A helical minibinder against ribosomal protein uL10

The starting design is a 65-residue minibinder, two helices joined by a short loop, modelled against large ribosomal subunit protein uL10 from Lactobacillaceae. Every structure here is computed, and every gain or loss in binding is a prediction rather than a measurement.

Target sequence: MKKDVLEAKKQEVKKFADLLKNSKSAIVVNYRGLKVGQMTKLRKALYKASSSFHVVKNNILVRAANEVGYKGFEKFSKGPTAVAFATKDPIEPSKILLKMSKATKGVVEFKGGVIDGKMVPVKTIETYASLPSRKELLSTLANVLQDPIRKVALIVKAMAEKKSKAGNDAA

Starting design: GDDDDDDDDDDLEEAIRRLIRKTAEFIRTIRRFLRKLENGEDGQAEAALEIHQNMQRQRRYVRSV

Co-folded model of the target and the binder:
């Protein structure tokens, strides 16, 4: 093996080991059949979410995962493999990838990943990806807090009307 | 009678007290979630799932009162 090729592989392993170590999540997908325009759209969406998308050879990814301490990562790294790494919101890349998967009728397929430093199966990733966005969760909190206030007002109004009717009957 | 009216008022007052208590519990859950977001703490995905589920439970409880 030529010196330049060996050094390039070492640098690529180090790159992905650092990404795995420093990210909030790493979501592994099959991307085979994704068109160039779709790939560009996906990369732009992930970039806006402080995330990155990397096509990677399986042996490089598995070696990087072993260096970081993720055992059994090879089960995620079969076939054409890409990884989305999040630096801020650990859920957002899963949501973006799920949207692309639905738009392409399954061309993007989840294989597994790491969320908050823990290896997680596809089912867990799908559960998180189905959650409302952070903005939607925060907006919904305001609405959910208004409901008990409204209910208290209705109960108090019903109590006042009941007492008013009882007083009128007695008078 | 009058005893029935007094019991109904006490029941309604207790329902309001329970609703306030449940809402306070929910608010504490929101504060934990917001703290994790502000501090960039680990476990944000799990906390997001928890608050989403707690919002659904709170809505059901308020509707049932």
């Amino acid at each position: 093996m030529k010196k330049d090729v060996l050094e390039a592989k070492k640098q690529e392993v180090k790159k992905f080991a650092d990404l795995l170590k420093n990210s909030k999540s790493a979501i592994v997908v099959n991307y085979r059949g994704l068109k160039v325009g779709q790939m560009t759209k996906l990369r732009k969406a992930l970039y806006k979410a402080s995330s990155s998308f990397h096509v990677v050879k399986n042996n490089i990814l598995v070696r990087a995962a072993n260096e970081v301490g993720y055992k059994g990562f090879e089960k995620f790294s079969k076939g054409p493999t890409a990884v989305a790494f999040a630096t801020k919101d650990p859920i957002e890349p899963s949501k973006i990838l799920l949207k692309m998967s639905k738009a392409t009728k399954g061309v993007v397929e989840f294989k597994g990943g790491v969320i908050d430093g823990k290896m997680v199966p596809v089912k867990t990733i799908e559960t998180y990806a189905s959650l409302p966005s952070r903005k939607e969760l925060l907006s919904t909190l305001a609405n959910v807090l208004q409901d008990p206030i409204r209910k208290v007002a209705l109960i108090v109004k019903a109590m006042a009307e009941k007492k008013s009717k009882a007083g009128n009957d007695a008078a | 009678g009058d005893d029935d009216d007094d019991d109904d008022d006490d029941d309604l007052e207790e329902a309001i007290r329970r609703l306030i208590r449940k809402t306070a519990e929910f608010i504490r859950t929101i504060r934990r979630f917001l703290r994790k977001l502000e501090n960039g703490e680990d476990g944000q995905a799990e906390a997001a799932l928890e608050i989403h589920q707690n919002m659904q439970r709170q809505r059901r409880y308020v509707r049932s009162v």

The binder lies along a largely hydrophobic helical stretch of the target. Its first helix runs from target Met159 past Ile155, Val152, Pro148, Leu145 and Leu141 to Arg134, with binder Asp8 and Asp9 forming salt bridges to target Lys162 and Lys163. The turn between the helices meets target Lys24 and Asp116. The second helix comes back over target Pro90, Ile91, Tyr128, Leu131, Leu137 and Val144, ending near Lys151. Each mutant is compared with the baseline, the best design up to that point.

The first mutant combines Q44M, N54L and M55I, and performs about as well as the baseline in silico. At the start of the second helix, Met44 keeps the contact with target Pro90 and the backbone hydrogen bond to Asp116, but cannot make the glutamine's hydrogen bond to Arg134. Binder position 54 has no lasting contact as either residue. Ile55 holds on to target Thr140 and Leu141 while letting go of Leu137 and Val144. Gains and losses may be cancelling, and the baseline stands.

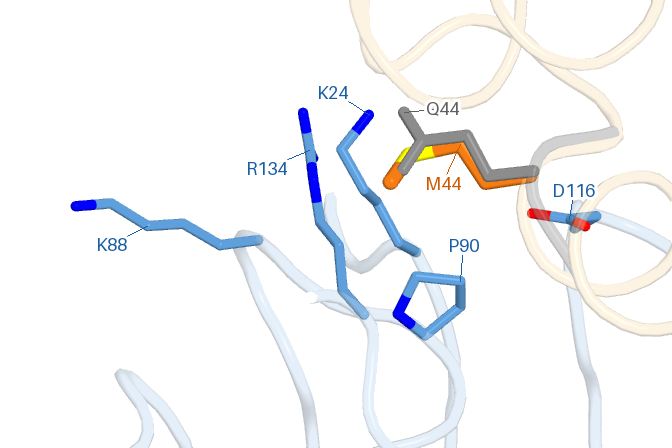
Q44M near target Lys24, Pro90, Asp116 and Arg134, with the old side chain in gray, the new one in orange and target residues in blue. Only one of the repeated predictions is pictured each time, with dashes for its possible hydrogen bonds; some don't hold up in repeat predictions, and the text doesn't count them.

L12S, A45G and E46G together are predicted to impair binding. The mutant has no reliable placement on the target, so only the old contacts can guide interpretation. Binder Leu12 lay against target Ile155 and Met159, and Ala45 against Ile91 and Tyr128, while Glu46 only grazed the surface. The edits strip away nonpolar contact at both ends of the site, and two adjacent glycines may also loosen the second helix.

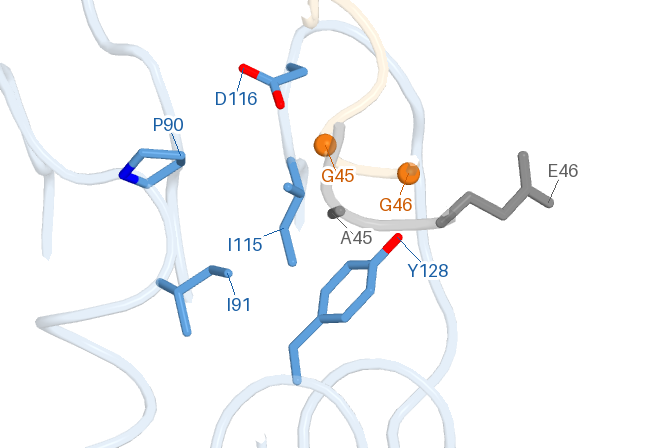
A45G and E46G beside target Pro90, Ile91, Asp116 and Tyr128.

M55I on its own outperforms the baseline in silico and is carried forward. Midway along the second helix, the methionine reached target Leu137, Thr140, Leu141 and Val144, whereas isoleucine touches just Thr140 and Leu141. Binder Phe26 gains contact with target Leu141, and binder Ile30 and Ile51 lose contact with Leu145 and Leu141 respectively. The contacts alone do not explain the gain, though a compact, less flexible side chain may fit more easily here.

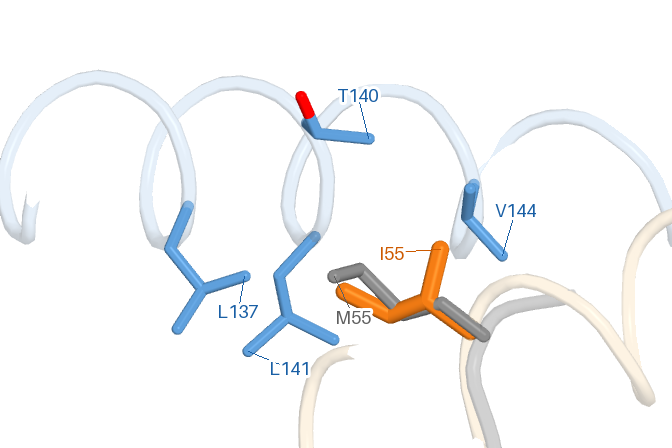
M55I facing target Leu137, Thr140, Leu141 and Val144.

Pairing L37G with the reversion I55M gives a mutant that underperforms in silico, with no dependable binding mode. Binder Leu37, near the end of the first helix, rested against target Arg134. Glycine removes that side chain and favors a helix much less. Since the starting design docked with Met55, L37G is the likelier cause of the lost pose, although the reversion also gives up the previous gain.

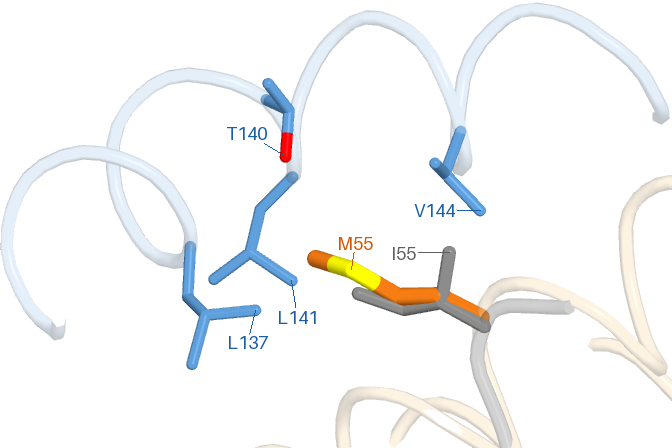
I55M among target Leu137, Thr140, Leu141 and Val144.

Binding is predicted to weaken with L19Q and R59F. Binder Leu19 covered target Pro148 and Lys151 from the first helix, and Arg59 on the second helix lay against Val144 in the starting design. A polar amide plausibly suits the proline ring less well than leucine does, but the model cannot place this mutant with any certainty, and the phenylalanine could share the blame.

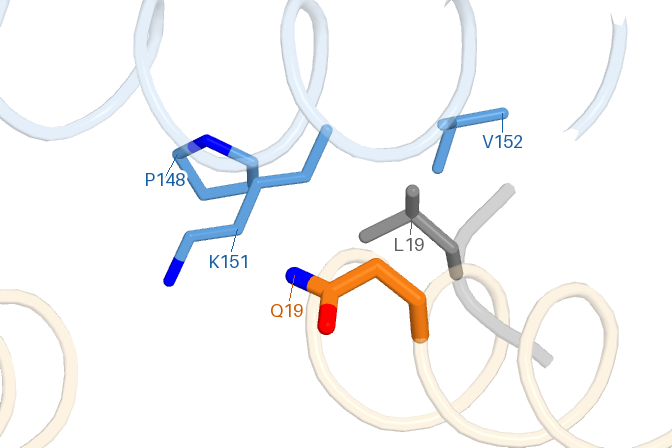
L19Q next to target Pro148, Lys151 and Val152.

The mutant carrying E46R, I51M and V62G underperforms the baseline in silico, and its position on the target is unresolved. Binder Glu46 was peripheral, Ile51 touched target Leu137, and Val62 sat against Asp147 and Lys151, with a backbone hydrogen bond to the lysine. Glycine at position 62 could both remove packing and fray the helix end, though these edits cannot be separated.

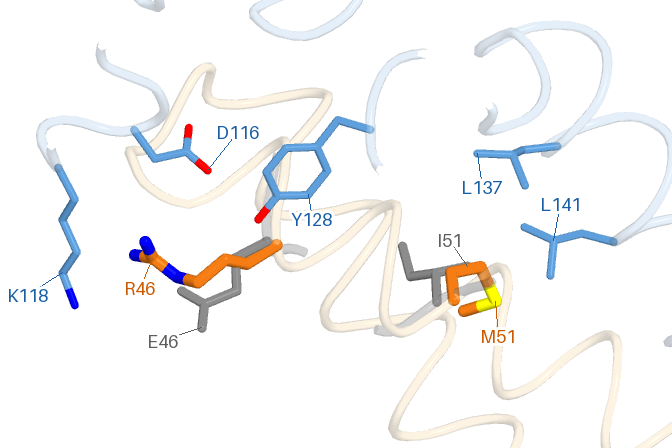
E46R and I51M with target Asp116, Tyr128, Leu137 and Leu141.

L12A with Q44M is predicted to improve binding, and both edits enter the baseline. Binder Ala12 still touches target Met159 but no longer reaches Ile155. Met44 again gives up the hydrogen bond to target Arg134 and retains its Pro90 and Asp116 contacts, this time also lying against Lys24, whose long aliphatic stem can suit a methionine. Binder Ala45 picks up target Pro90, while the Gly43 backbone bond to target Asp116 and the Leu49 contact with target Thr127 disappear. Neither edit is isolated, but a large side chain is evidently not required at position 12.

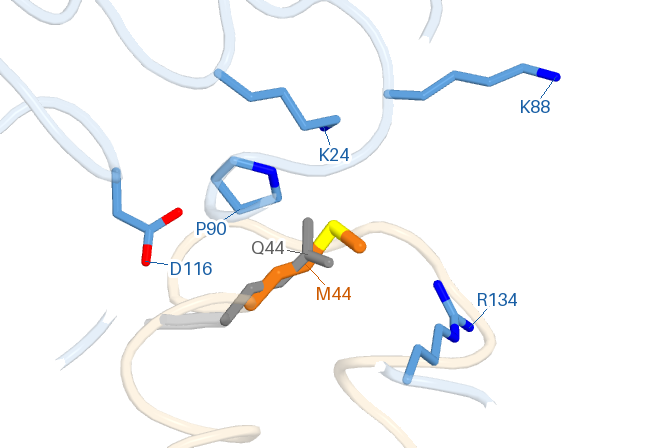
Q44M amid target Lys24, Lys88, Pro90, Asp116 and Arg134.

D8Q, L49H and I51F are predicted to impair binding severely, and no convincing complex emerges. Glutamine removes the charge that binder Asp8 paired with target Lys162. Histidine puts a polar ring where binder Leu49 met target Tyr128 and Leu131, and phenylalanine adds bulk where Ile51 only brushed target Leu137. Any of these could contribute.

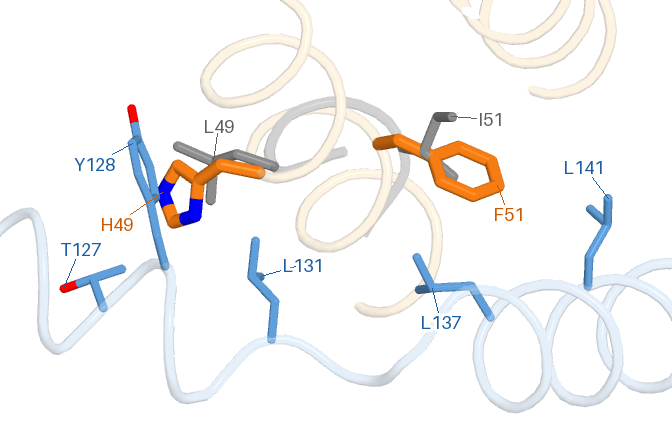
L49H and I51F near target Tyr128, Leu131, Leu137 and Leu141.

The single edit I30Y underperforms in silico, leaving the binder without a well-defined pose. Binder Ile30 sits in the first helix against target Leu141, in the middle of the hydrophobic stretch. The likely reading is that this spot lacks room for a tyrosine ring, or a partner for its hydroxyl.

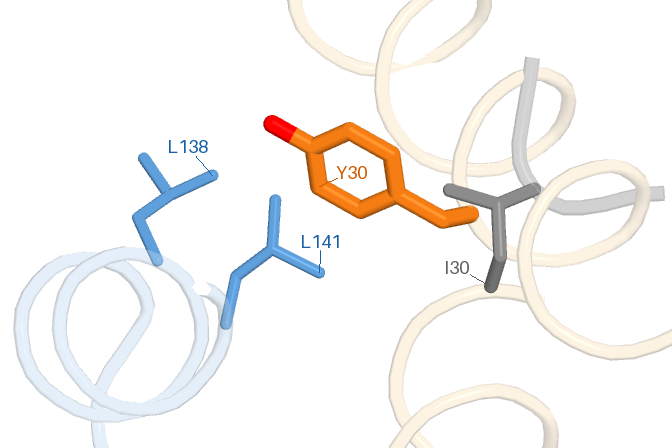
I30Y opposite target Leu138 and Leu141.

With A45R, E46I and L49W, the mutant falls far below the baseline in silico and cannot be positioned reliably. Binder Ala45 was tucked against target Pro90, Ile91 and Tyr128, and both it and Glu46 made backbone hydrogen bonds to Asp116. Leu49 lay on target Tyr128 and Leu131. A long, charged arginine in the alanine's small niche is a plausible problem, though the other edits may matter too.

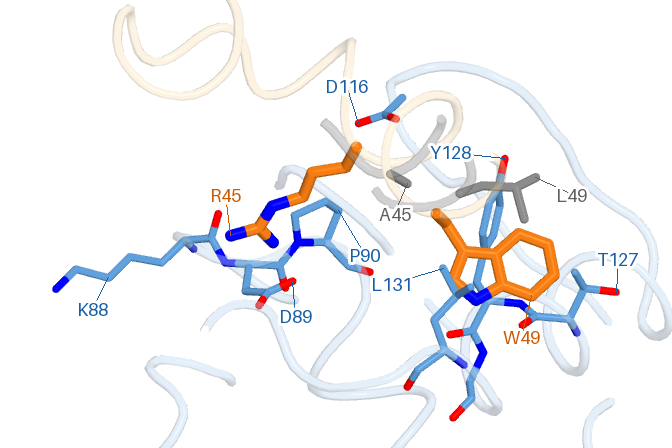
A45R and L49W, overlaid on the baseline's pose, with target Pro90, Asp116, Tyr128 and Leu131.

G40A leaves predicted binding essentially unchanged and is not kept. This binder loop residue hydrogen bonds to target Lys24 through its backbone, which alanine does just as glycine did. Binder Leu34 slips off target Leu141 with no evident cost.

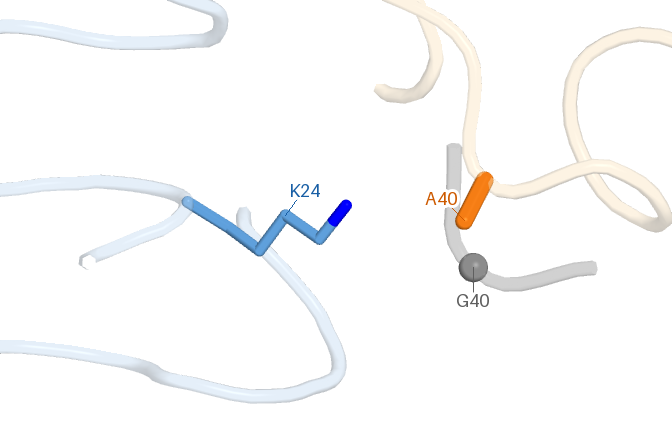
G40A beside target Lys24.

A mutant with L19I, L34F and Q58F outperforms the baseline in silico and replaces it. Binder Ile19 stays on target Pro148 and exchanges Lys151 for the nonpolar Val152. Where Leu34 touched only target Leu141, Phe34 spreads across Leu137, Leu138 and Leu141. On the second helix, Phe58 keeps the glutamine's contact with target Val144 and extends to Pro148. Binder Ile51 settles against target Leu137, while binder Thr23, Ala45 and His52 lose contact with target Pro148, Pro90 and Leu137 respectively. Better coverage of the hydrophobic stretch probably explains the gain, which belongs to the edits as a group.

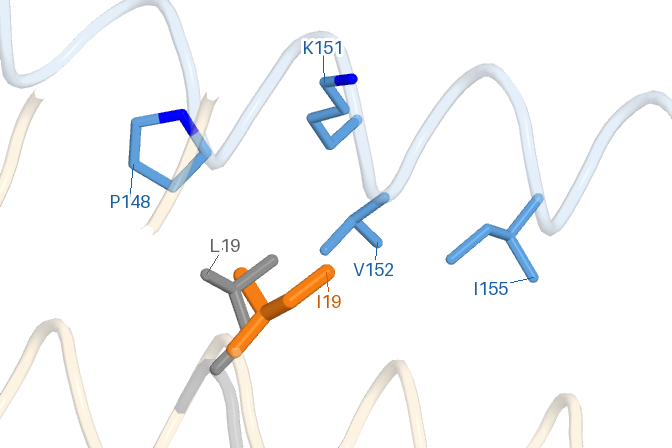
L19I against target Pro148, Lys151, Val152 and Ile155.

L49W alone performs on a par with the baseline in silico, so leucine stays. The tryptophan keeps target Tyr128 and Leu131 and adds Thr127, without predicted benefit. Its tolerance here suggests that the earlier large drop with A45R, E46I and L49W owed more to the other edits, although the baseline has changed since then.

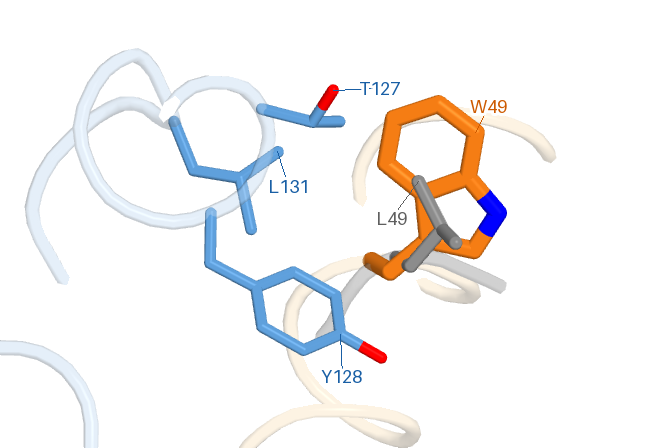
L49W alongside target Thr127, Tyr128 and Leu131.

E38D, E46R and A48Y are predicted to improve binding, and all are carried forward. Binder Glu38 hardly reached target Arg134, but the shorter Asp38 forms a salt bridge with it. Arg46 makes a backbone hydrogen bond to target Asp116 and removes a negative charge from near that aspartate, so arginine here is unlikely to have been the main problem when it came with I51M and V62G. The biggest change in contacts is at binder position 48. Alanine left space that tyrosine now fills, lying against target Asp89, Ile91, Ser133, Arg134 and Leu137 and hydrogen bonding to Asp89. Binder Ala45 shifts from target Ile91 to Pro90. The tyrosine is an attractive explanation, but it is not tested alone.

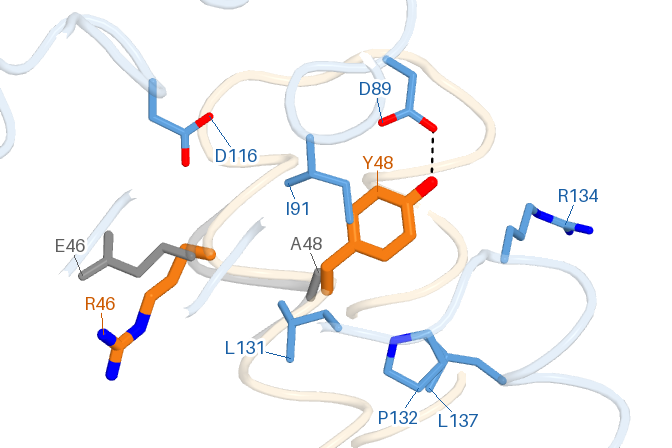
A48Y and E46R with target Asp89, Ile91, Asp116, Arg134 and Leu137.

D11R, E50L and V62I make no appreciable difference to predicted binding and are left behind. Binder positions 11 and 50 have no persistent target contact before or after. Ile62 meets target Asp147, Pro148 and Lys151 just as valine did, and binder Leu49 loses touch with target Tyr128.

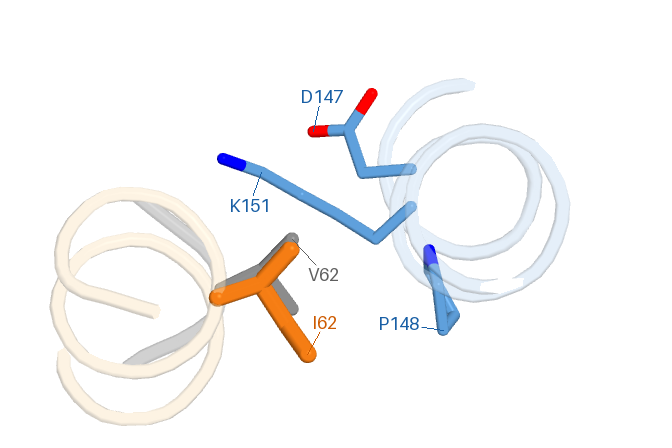
V62I near target Asp147, Pro148 and Lys151.

The combination of I30K, Y48H and V65E underperforms in silico by a wide margin, with no trustworthy pose. Lysine brings a charge to where binder Ile30 met target Leu141. Histidine is shorter than tyrosine and probably cannot both fill the pocket at binder position 48 and reach target Asp89. The terminal Val65 only skimmed target Lys151, making it the least likely culprit.

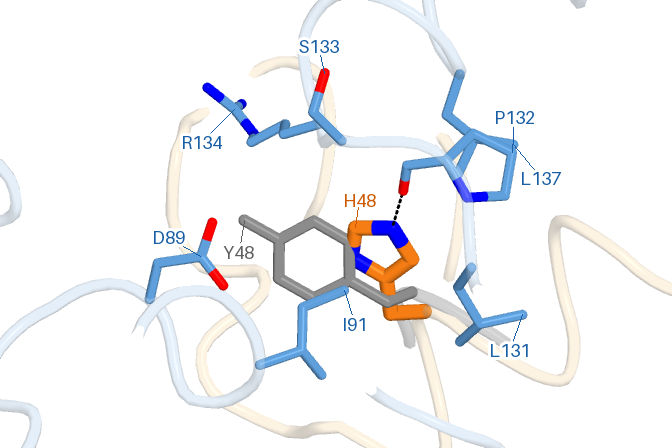
Y48H among target Asp89, Ile91, Ser133, Arg134 and Leu137.

The best design overall carries L12A, L19I, L34F, E38D, Q44M, E46R, A48Y, M55I and Q58F. It far outperforms the starting design in silico, and its interface is predicted with confidence.

Final design: GDDDDDDDDDDAEEAIRRIIRKTAEFIRTIRRFFRKLDNGEDGMARAYLEIHQNIQRFRRYVRSV

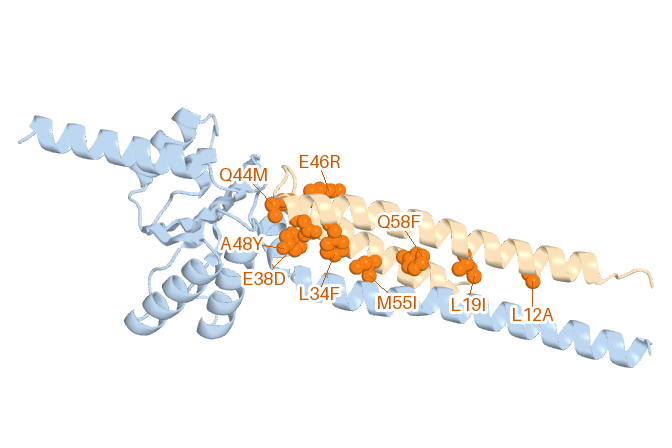
The whole final complex, with the target in pale blue, the binder in pale orange and side chains that differ from the start as orange spheres.

The predictions favor nonpolar coverage of the target from Leu137 to Met159. Around target Leu141 they favor isoleucine at binder positions 30 and 55, the two choices supported by single edits. Binder Ile16, Ile19, Phe26, Ile27, Phe34 and Phe58 complete that surface, while alanine suffices at position 12. Near the turn, the favored arrangement has binder Met44 between target Lys24 and Pro90, a small Ala45, Tyr48 reaching target Asp89, and leucine or tryptophan at position 49. Acidic binder residues at 8, 9 and 38 pair with target Lys162, Lys163 and Arg134, and backbone hydrogen bonds engage target Lys24 and Asp116.

The predictions argue against tyrosine at binder position 30. Less certainly, because these edits came in groups, they also argue against polar or charged residues at 19, 30 and 49, arginine at 45, histidine at 48, and glycine in place of helical residues that touch the target.